# Reading a nanobody's interface on a YchJ family protein

The surface covered by this binder is a mostly aromatic patch with a polar, partly acidic edge beside it. It belongs to a YchJ family protein from Flavobacterium sp., and the binder is a nanobody, a single antibody domain that makes most of its contacts through three loops, CDR1 to CDR3.

Target sequence: MNHTNPCPCGSHLTLEECCLPYIQYEAMVTTSEKLMRSRFTAFYLHDAEYLYKTTHVSQKKYTNKSDILTWAQQNIWQKLEILNSTENTVEFKAYYLDENKIQQIHHEKSTFILFQNHWFYVDGKFY

Starting nanobody: EVQLVESGGGLVQAGGSLGLSCSASGLSFSKLPMGWYRQAPGKQREFVARIFPTGNTFYADTVKGRFTISRDNAKNTVYLQMNSLKPEDTAVYYCSSLTFHARFYWGQGTLVTVSS

Numbering runs sequentially along each chain shown, not by an antibody scheme. Every structure and every verdict below is computed: each condenses how a structure prediction model sees the interface, and nothing was measured in a laboratory.

At the center of the patch, the target's Phe40, Phe43, Trp77, Phe92, Ala94 and His106 surround the binder's Phe100, in CDR3. Beside it, the binder's His101 reaches the target's Arg39 and Ser110, and Arg103 lies near Gln59 and Tyr62. CDR2 covers the polar edge, where Phe52 rests on Asp98 and Gln104 and Arg50 forms a salt bridge with Glu99. CDR1 leans on Phe126 and Tyr127, near the target's C-terminus.

In each round, mutations are made to the reference, meaning the best design so far, and the result is compared with it.

## 1. Round 1: position 52

The mutation is valine in place of Phe52, in CDR2. It is predicted to destabilize the complex strongly, so the reference is unchanged. Phe52 packs on the target's Asp98 and Gln104; Val52 leaves both and touches Tyr127 instead. Nearby, Arg45 loses its salt bridge with Asp67, and Asn56 its hydrogen bond to Asp98. A likely reason is size: valine is too small to cover the surface that the aromatic ring covered.

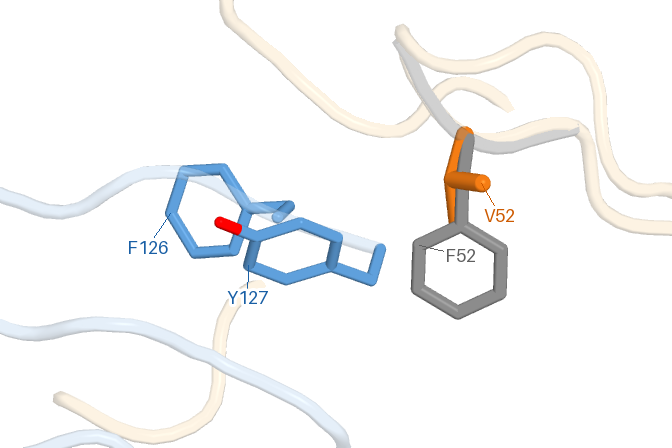
Valine in place of Phe52 (old side chain gray, new one orange, target residues blue), with the old binder laid onto the new pose and the target's Phe126 and Tyr127 drawn. Throughout, dashed lines are the polar contacts of just the one model drawn; the text follows the consensus of the predictions, so the two can differ.

## 2. Round 2: positions 31, 101 and 102

Three mutations arrive together: tryptophan in place of Lys31 in CDR1, and tyrosine in place of His101 and valine in place of Ala102 in CDR3. The set is computed to be strongly unfavorable, and the reference stands. Before the change, Lys31 packs on Phe126 and Tyr127, His101 hydrogen-bonds to Arg39 and Ser110, and Ala102 sits against Phe43, Ile68 and Trp71. Afterward the model finds no placement reliable enough to read contacts from. All three new side chains are bulkier, so crowding is a reasonable suspicion, but the culprit can't be singled out.

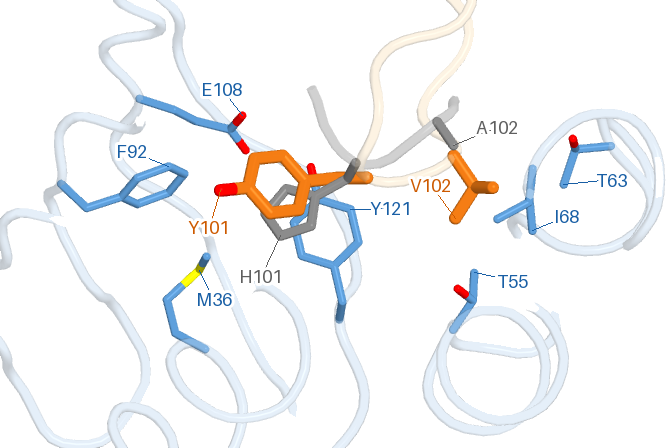
Tyrosine in place of His101 and valine in place of Ala102, with the target's Met36, Thr63, Ile68, Phe92 and Tyr121 among the residues drawn.

## 3. Round 3: positions 100 and 103

Here asparagine takes the place of Phe100 and leucine the place of Arg103, both in CDR3. The pair is predicted to destabilize the complex, and the reference is kept. Phe100 touches six target residues in the aromatic patch, and its backbone hydrogen-bonds to Trp71; Asn100 keeps only His106 from that set and adds Tyr96. Leu103 gives up Arg103's hydrogen bonds to Gln59 and to the backbone of Val122, but packs on Gln59, Tyr62 and Tyr121. The polar asparagine probably suits the aromatic patch poorly, though the two mutations are not separated.

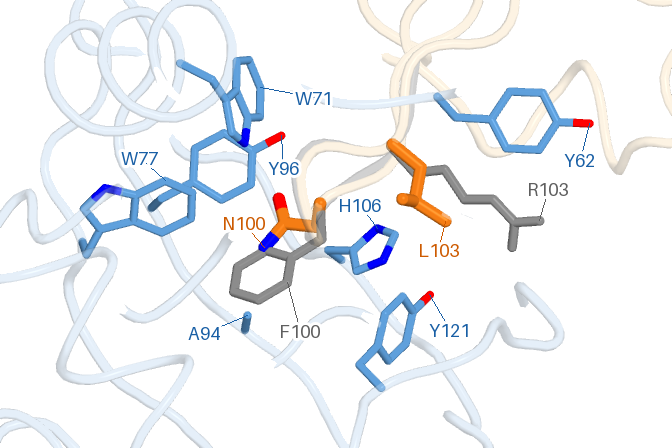
Asparagine in place of Phe100 and leucine in place of Arg103, with the target's Tyr62, Trp71, Trp77, Tyr96, His106 and Tyr121 among the residues drawn.

## 4. Round 4: positions 54 and 102

This round puts histidine in place of Thr54, in CDR2, and tyrosine in place of Ala102, in CDR3. Together they are computed to be strongly unfavorable; the reference does not move. Position 54 makes only slight contact with Gln104 before and after. At position 102, the tyrosine still packs on Ile68 and Trp71 and gains Asp67, but contact with Phe43 and the backbone hydrogen bond to Thr63 disappear. Ser28 and Lys31 also come away from Phe126. Tyrosine's bulk may be displacing the loop from a spot that fits alanine.

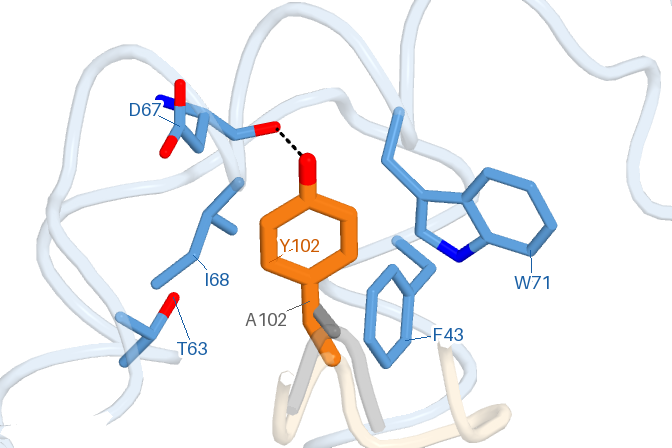
Tyrosine in place of Ala102, with the target's Phe43, Thr63, Asp67, Ile68 and Trp71 drawn.

## 5. Round 5: position 52 again

A single mutation, tyrosine in place of Phe52, is predicted to stabilize the complex, and the design carrying Tyr52 becomes the new reference. The ring still packs on Asp98 and Gln104, and now also meets Glu99, with a hydrogen bond to it. Ala102 loses its contact with Trp71. Tyrosine is phenylalanine plus a hydroxyl, so the added polar group facing an acidic residue is the likely source of the gain.

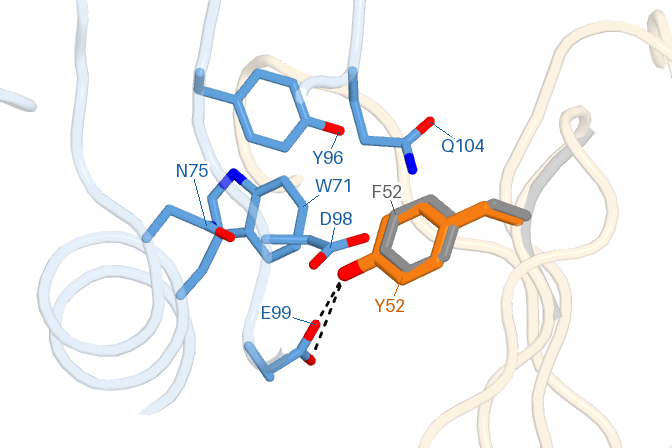
Tyrosine in place of Phe52, with the target's Asp98, Glu99 and Gln104 among the residues drawn.

## 6. Round 6: positions 56 and 98

Serine replaces Asn56 in CDR2, and valine replaces Leu98 in CDR3. The combination is computed to be favorable, so Ser56 and Val98 join Tyr52 in the reference. Asn56 hydrogen-bonds to Asp98 and packs on Ile102; Ser56 does both and adds a hydrogen bond to the target's Asn100. Val98 packs on Trp71 just as Leu98 did. The extra hydrogen bond on the polar edge may help, but the round does not show which mutation matters.

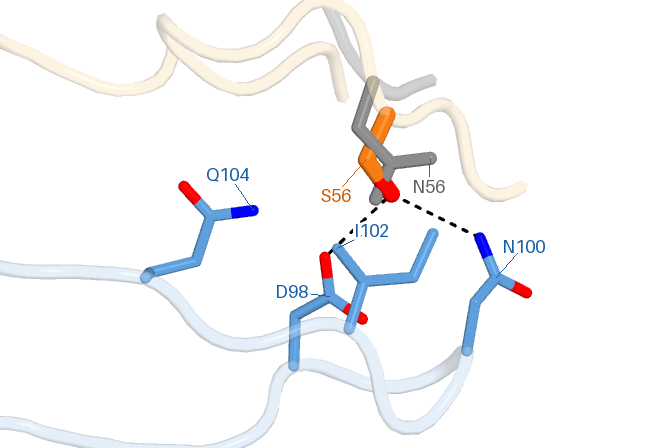
Serine in place of Asn56, with the target's Asp98, Asn100, Ile102 and Gln104 drawn.

## 7. Round 7: positions 58 and 100

Serine stands in for Phe58, in CDR2, and leucine for Phe100. The pair is predicted neither to stabilize nor to destabilize the complex, and the reference stays. Phe58 packs on Glu99, which Ser58 hardly meets. Leu100 loses Phe40 and Phe43 but holds Trp77, Phe92, Ala94 and His106, gains Tyr96, and keeps the backbone hydrogen bond to Trp71. Arg50 trades its salt bridge with Glu99 for packing on Trp71. Leucine is still hydrophobic, which may be why the patch tolerates it.

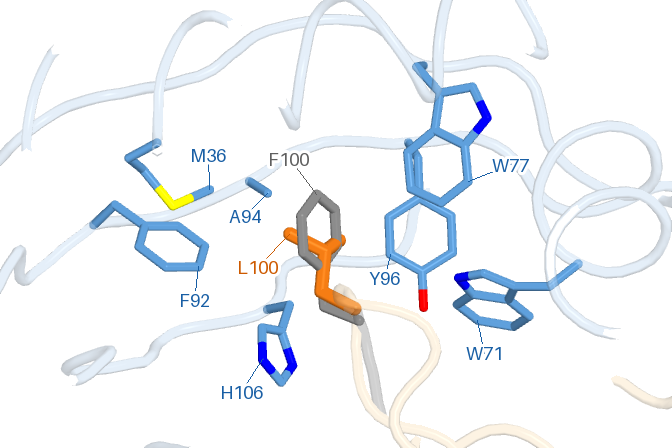
Leucine in place of Phe100, with the target's Trp71, Trp77, Phe92, Ala94, Tyr96 and His106 among the residues drawn.

## 8. Round 8: positions 58 and 104

Now leucine replaces Phe58 and isoleucine replaces Phe104, in CDR3. The two are computed to be unfavorable together, leaving the reference as it was. Directly, little changes: Leu58 packs on Glu99 as before, and Ile104 keeps its backbone pairing with Tyr62 and its packing on Asp67. The losses are next door, where Arg50's salt bridge and Tyr52's hydrogen bond to Glu99 both vanish. Losing these polar contacts with an acidic residue may account for the drop.

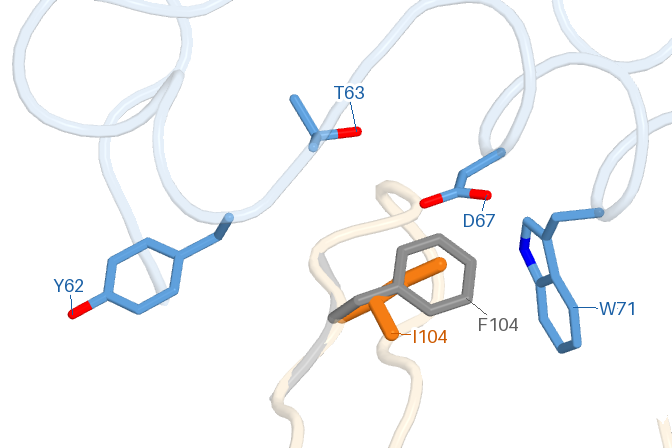
Isoleucine in place of Phe104, with the target's Tyr62, Thr63, Asp67 and Trp71 drawn.

## 9. Round 9: position 58 alone

Tyrosine in place of Phe58 is predicted to make no real difference to the complex, so the reference remains. Both rings pack on Glu99, and no other contact shifts. The added hydroxyl finds no recorded partner, which fits a neutral result.

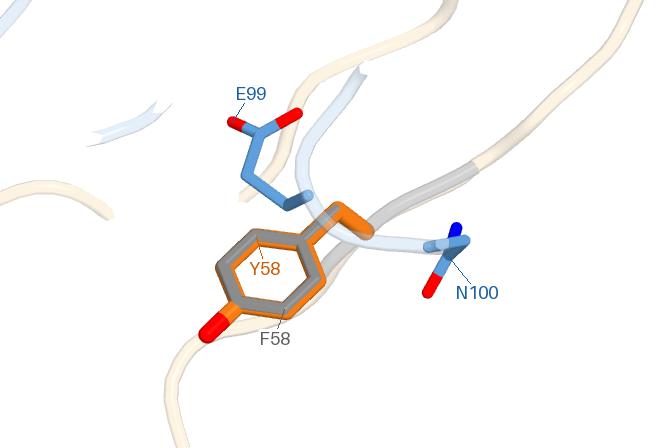
Tyrosine in place of Phe58, with the target's Glu99 and Asn100 drawn.

## 10. Round 10: positions 98 and 100

Alanine in place of Val98 comes with proline in place of Phe100. The pair is predicted to destabilize the complex strongly, and the reference holds. Ala98 still packs on Trp71. Pro100 keeps Trp77 and His106 and adds Tyr96, but loses the rest of the patch and the backbone hydrogen bond to Trp71. Both new side chains are smaller, so lost hydrophobic cover is a plausible cause, shared between them in unknown proportion.

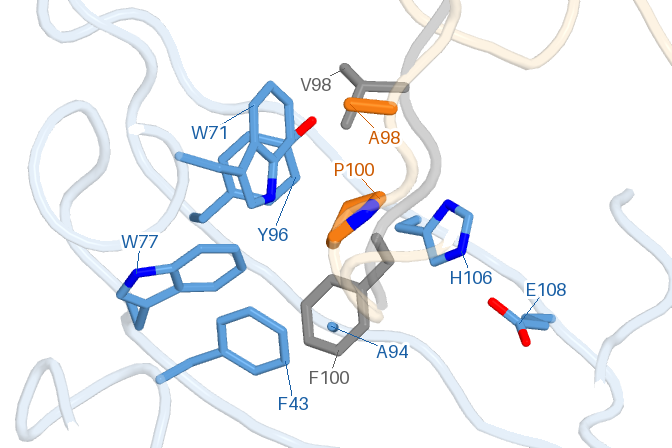
Proline in place of Phe100 and alanine in place of Val98, with the target's Phe43, Trp71, Trp77, Tyr96 and His106 among the residues drawn.

## 11. Round 11: positions 31, 52 and 58

Isoleucine replaces Lys31, glutamine replaces Tyr52, and lysine replaces Phe58. The trio is computed to be about neutral, and the reference is not replaced. Ile31 packs on Phe126 but no longer on Tyr127. Gln52 gives up Tyr96 and Gln104 yet still hydrogen-bonds to Glu99, and Lys58 packs on that same residue. Thr54 loses Gln104, and Ser56 its hydrogen bond to Asp98. Polar and positive side chains facing Glu99 may offset these losses.

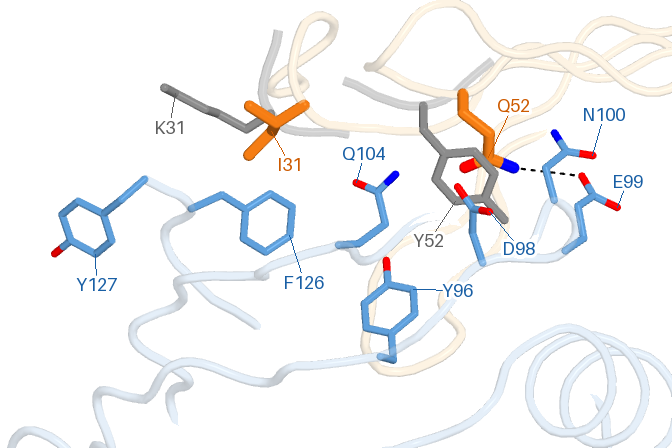
Glutamine in place of Tyr52 and isoleucine in place of Lys31, with the target's Asp98, Glu99, Gln104, Phe126 and Tyr127 among the residues drawn.

## 12. Round 12: positions 52, 100 and 103

This set is serine in place of Tyr52, arginine in place of Phe100 and leucine in place of Arg103. It is computed to be strongly unfavorable; the reference persists. Ser52 only grazes Asp98 and Gln104 and has no hydrogen bond to Glu99. Arg100 packs on Trp71, Trp77, Tyr96 and His106 and hydrogen-bonds to Tyr96, but abandons Phe40, Phe43, Phe92 and Ala94. Leu103 packs on Gln59, Tyr62 and Tyr121. A charged side chain in a largely hydrophobic patch is one probable cost, though not one the round isolates.

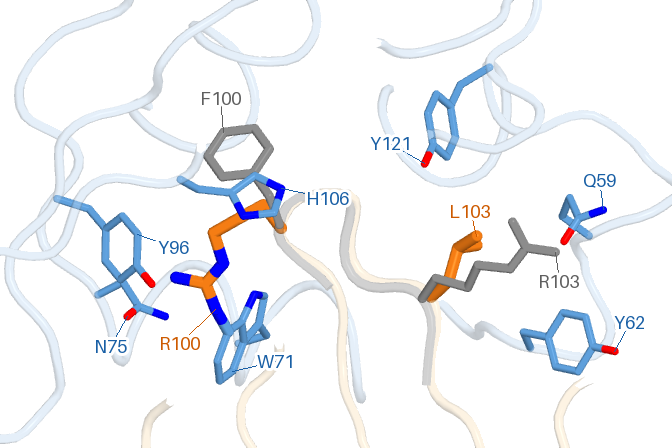
Arginine in place of Phe100 and leucine in place of Arg103, with the target's Gln59, Tyr62, Trp71, Tyr96, His106 and Tyr121 among the residues drawn.

## 13. Round 13: positions 56 and 100

Asparagine goes in at two places, for Ser56 and for Phe100. The double mutation is predicted to destabilize the complex, and the reference is retained. Asn56 keeps its hydrogen bond to Asp98 but loses the one to the target's Asn100. The binder's Asn100 touches only Trp77 and His106, without the backbone hydrogen bond to Trp71. As in Round 3, a polar side chain probably fills the aromatic patch poorly.

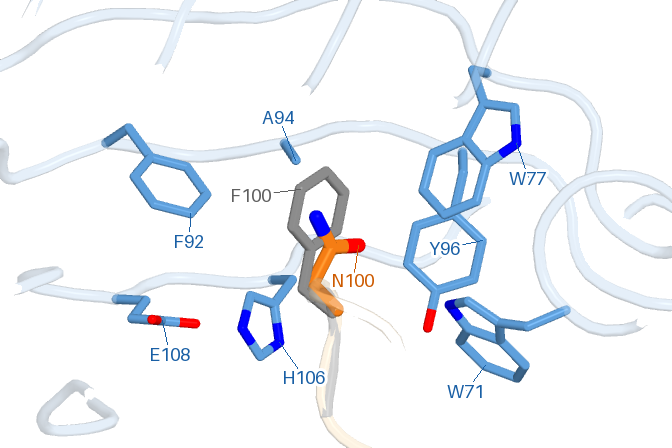
Asparagine in place of Phe100, with the target's Trp71, Trp77, Phe92, Ala94, Tyr96 and His106 among the residues drawn.

## 14. Round 14: positions 100 and 103

Proline returns in place of Phe100, now with isoleucine in place of Arg103. The pair is computed to be neither favorable nor unfavorable, so the reference carries on. Pro100 touches only His106 in the patch, though its backbone hydrogen bond to Trp71 survives. Ile103 loses Arg103's hydrogen bonds but packs on Tyr62 and Tyr121. The contacts do not fully explain why so much lost packing costs so little here.

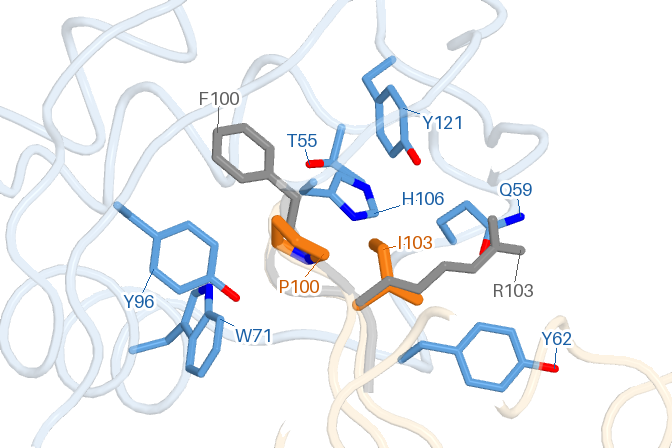
Proline in place of Phe100 and isoleucine in place of Arg103, with the target's Gln59, Tyr62, Trp71, His106 and Tyr121 among the residues drawn.

## 15. Round 15: positions 28, 34 and 103

Asparagine replaces Ser28 and arginine replaces Met34, both in CDR1, while leucine replaces Arg103. The trio is predicted to stabilize the complex, and all three mutations enter the reference. Asn28 scarcely meets Phe126, where Ser28 had packed, but Leu27 now does. Position 34 has no steady target contact before or after. Leu103 trades Arg103's hydrogen bonds for packing on Gln59, Tyr62, Thr63 and Tyr121. A hydrophobic side chain beside two tyrosines may be the benefit, but the three mutations are not separated.

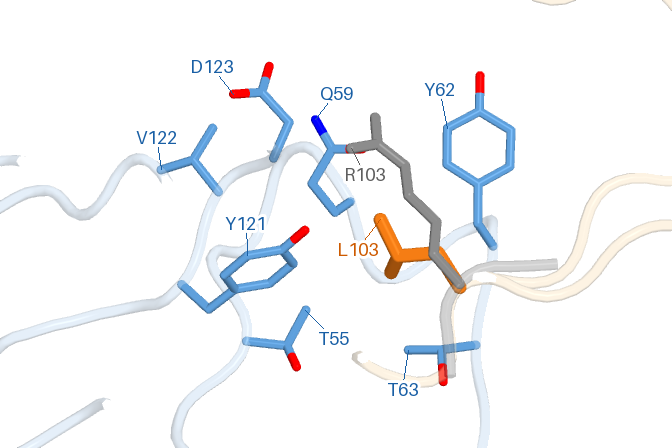
Leucine in place of Arg103, with the target's Gln59, Tyr62, Thr63 and Tyr121 among the residues drawn.

## The best design

The design from Round 15 is the best overall, and it is computed to be far more favorable than the starting nanobody. It carries Asn28, Arg34, Tyr52, Ser56, Val98 and Leu103.

Best design: EVQLVESGGGLVQAGGSLGLSCSASGLNFSKLPRGWYRQAPGKQREFVARIYPTGSTFYADTVKGRFTISRDNAKNTVYLQMNSLKPEDTAVYYCSSVTFHALFYWGQGTLVTVSS

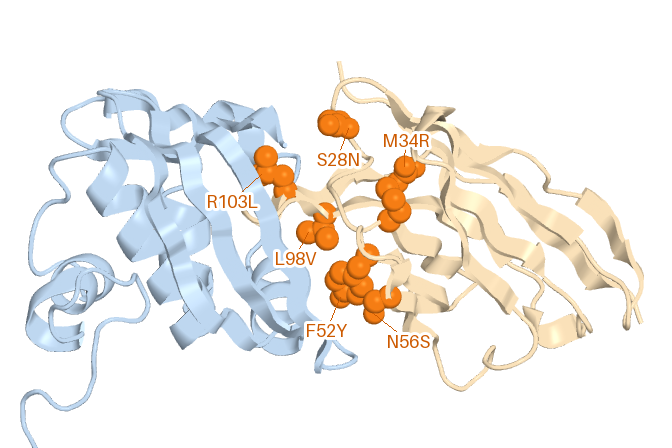
The whole complex, target pale blue and binder pale orange, with the side chains that differ from the start as orange spheres.

## What this target wants from a binder

The predictions favor a large hydrophobic side chain at position 100, set into the patch around Phe40, Phe43, Trp77 and Phe92. Nothing tried there improves on phenylalanine. Leucine is tolerated in its one pairing, asparagine and arginine appear only in losing sets, and proline gives mixed results.

At position 52, the clearest lesson comes from single mutations: tyrosine beats phenylalanine, and valine is much worse. An aromatic ring with a polar group suits the edge formed by Asp98, Glu99 and Gln104. Serine at 56 also fits this edge, though its benefit was never separated from that of valine at 98. Position 58 is forgiving: tyrosine alone changes nothing, and the other replacements were tested only in company.

Position 102 seems to want something small, since both sets with a larger side chain there fare much worse. His101 is best left alone for now, as its one replacement came in a failed set. At 103, leucine can serve in place of arginine while Phe100 is present, but the sets that also put asparagine or arginine at 100 lose.

What to avoid, then, is polarity or charge in the aromatic patch, bulk at 102, and a small side chain at 52. These remain predictions, and whether any of these designs binds is unknown.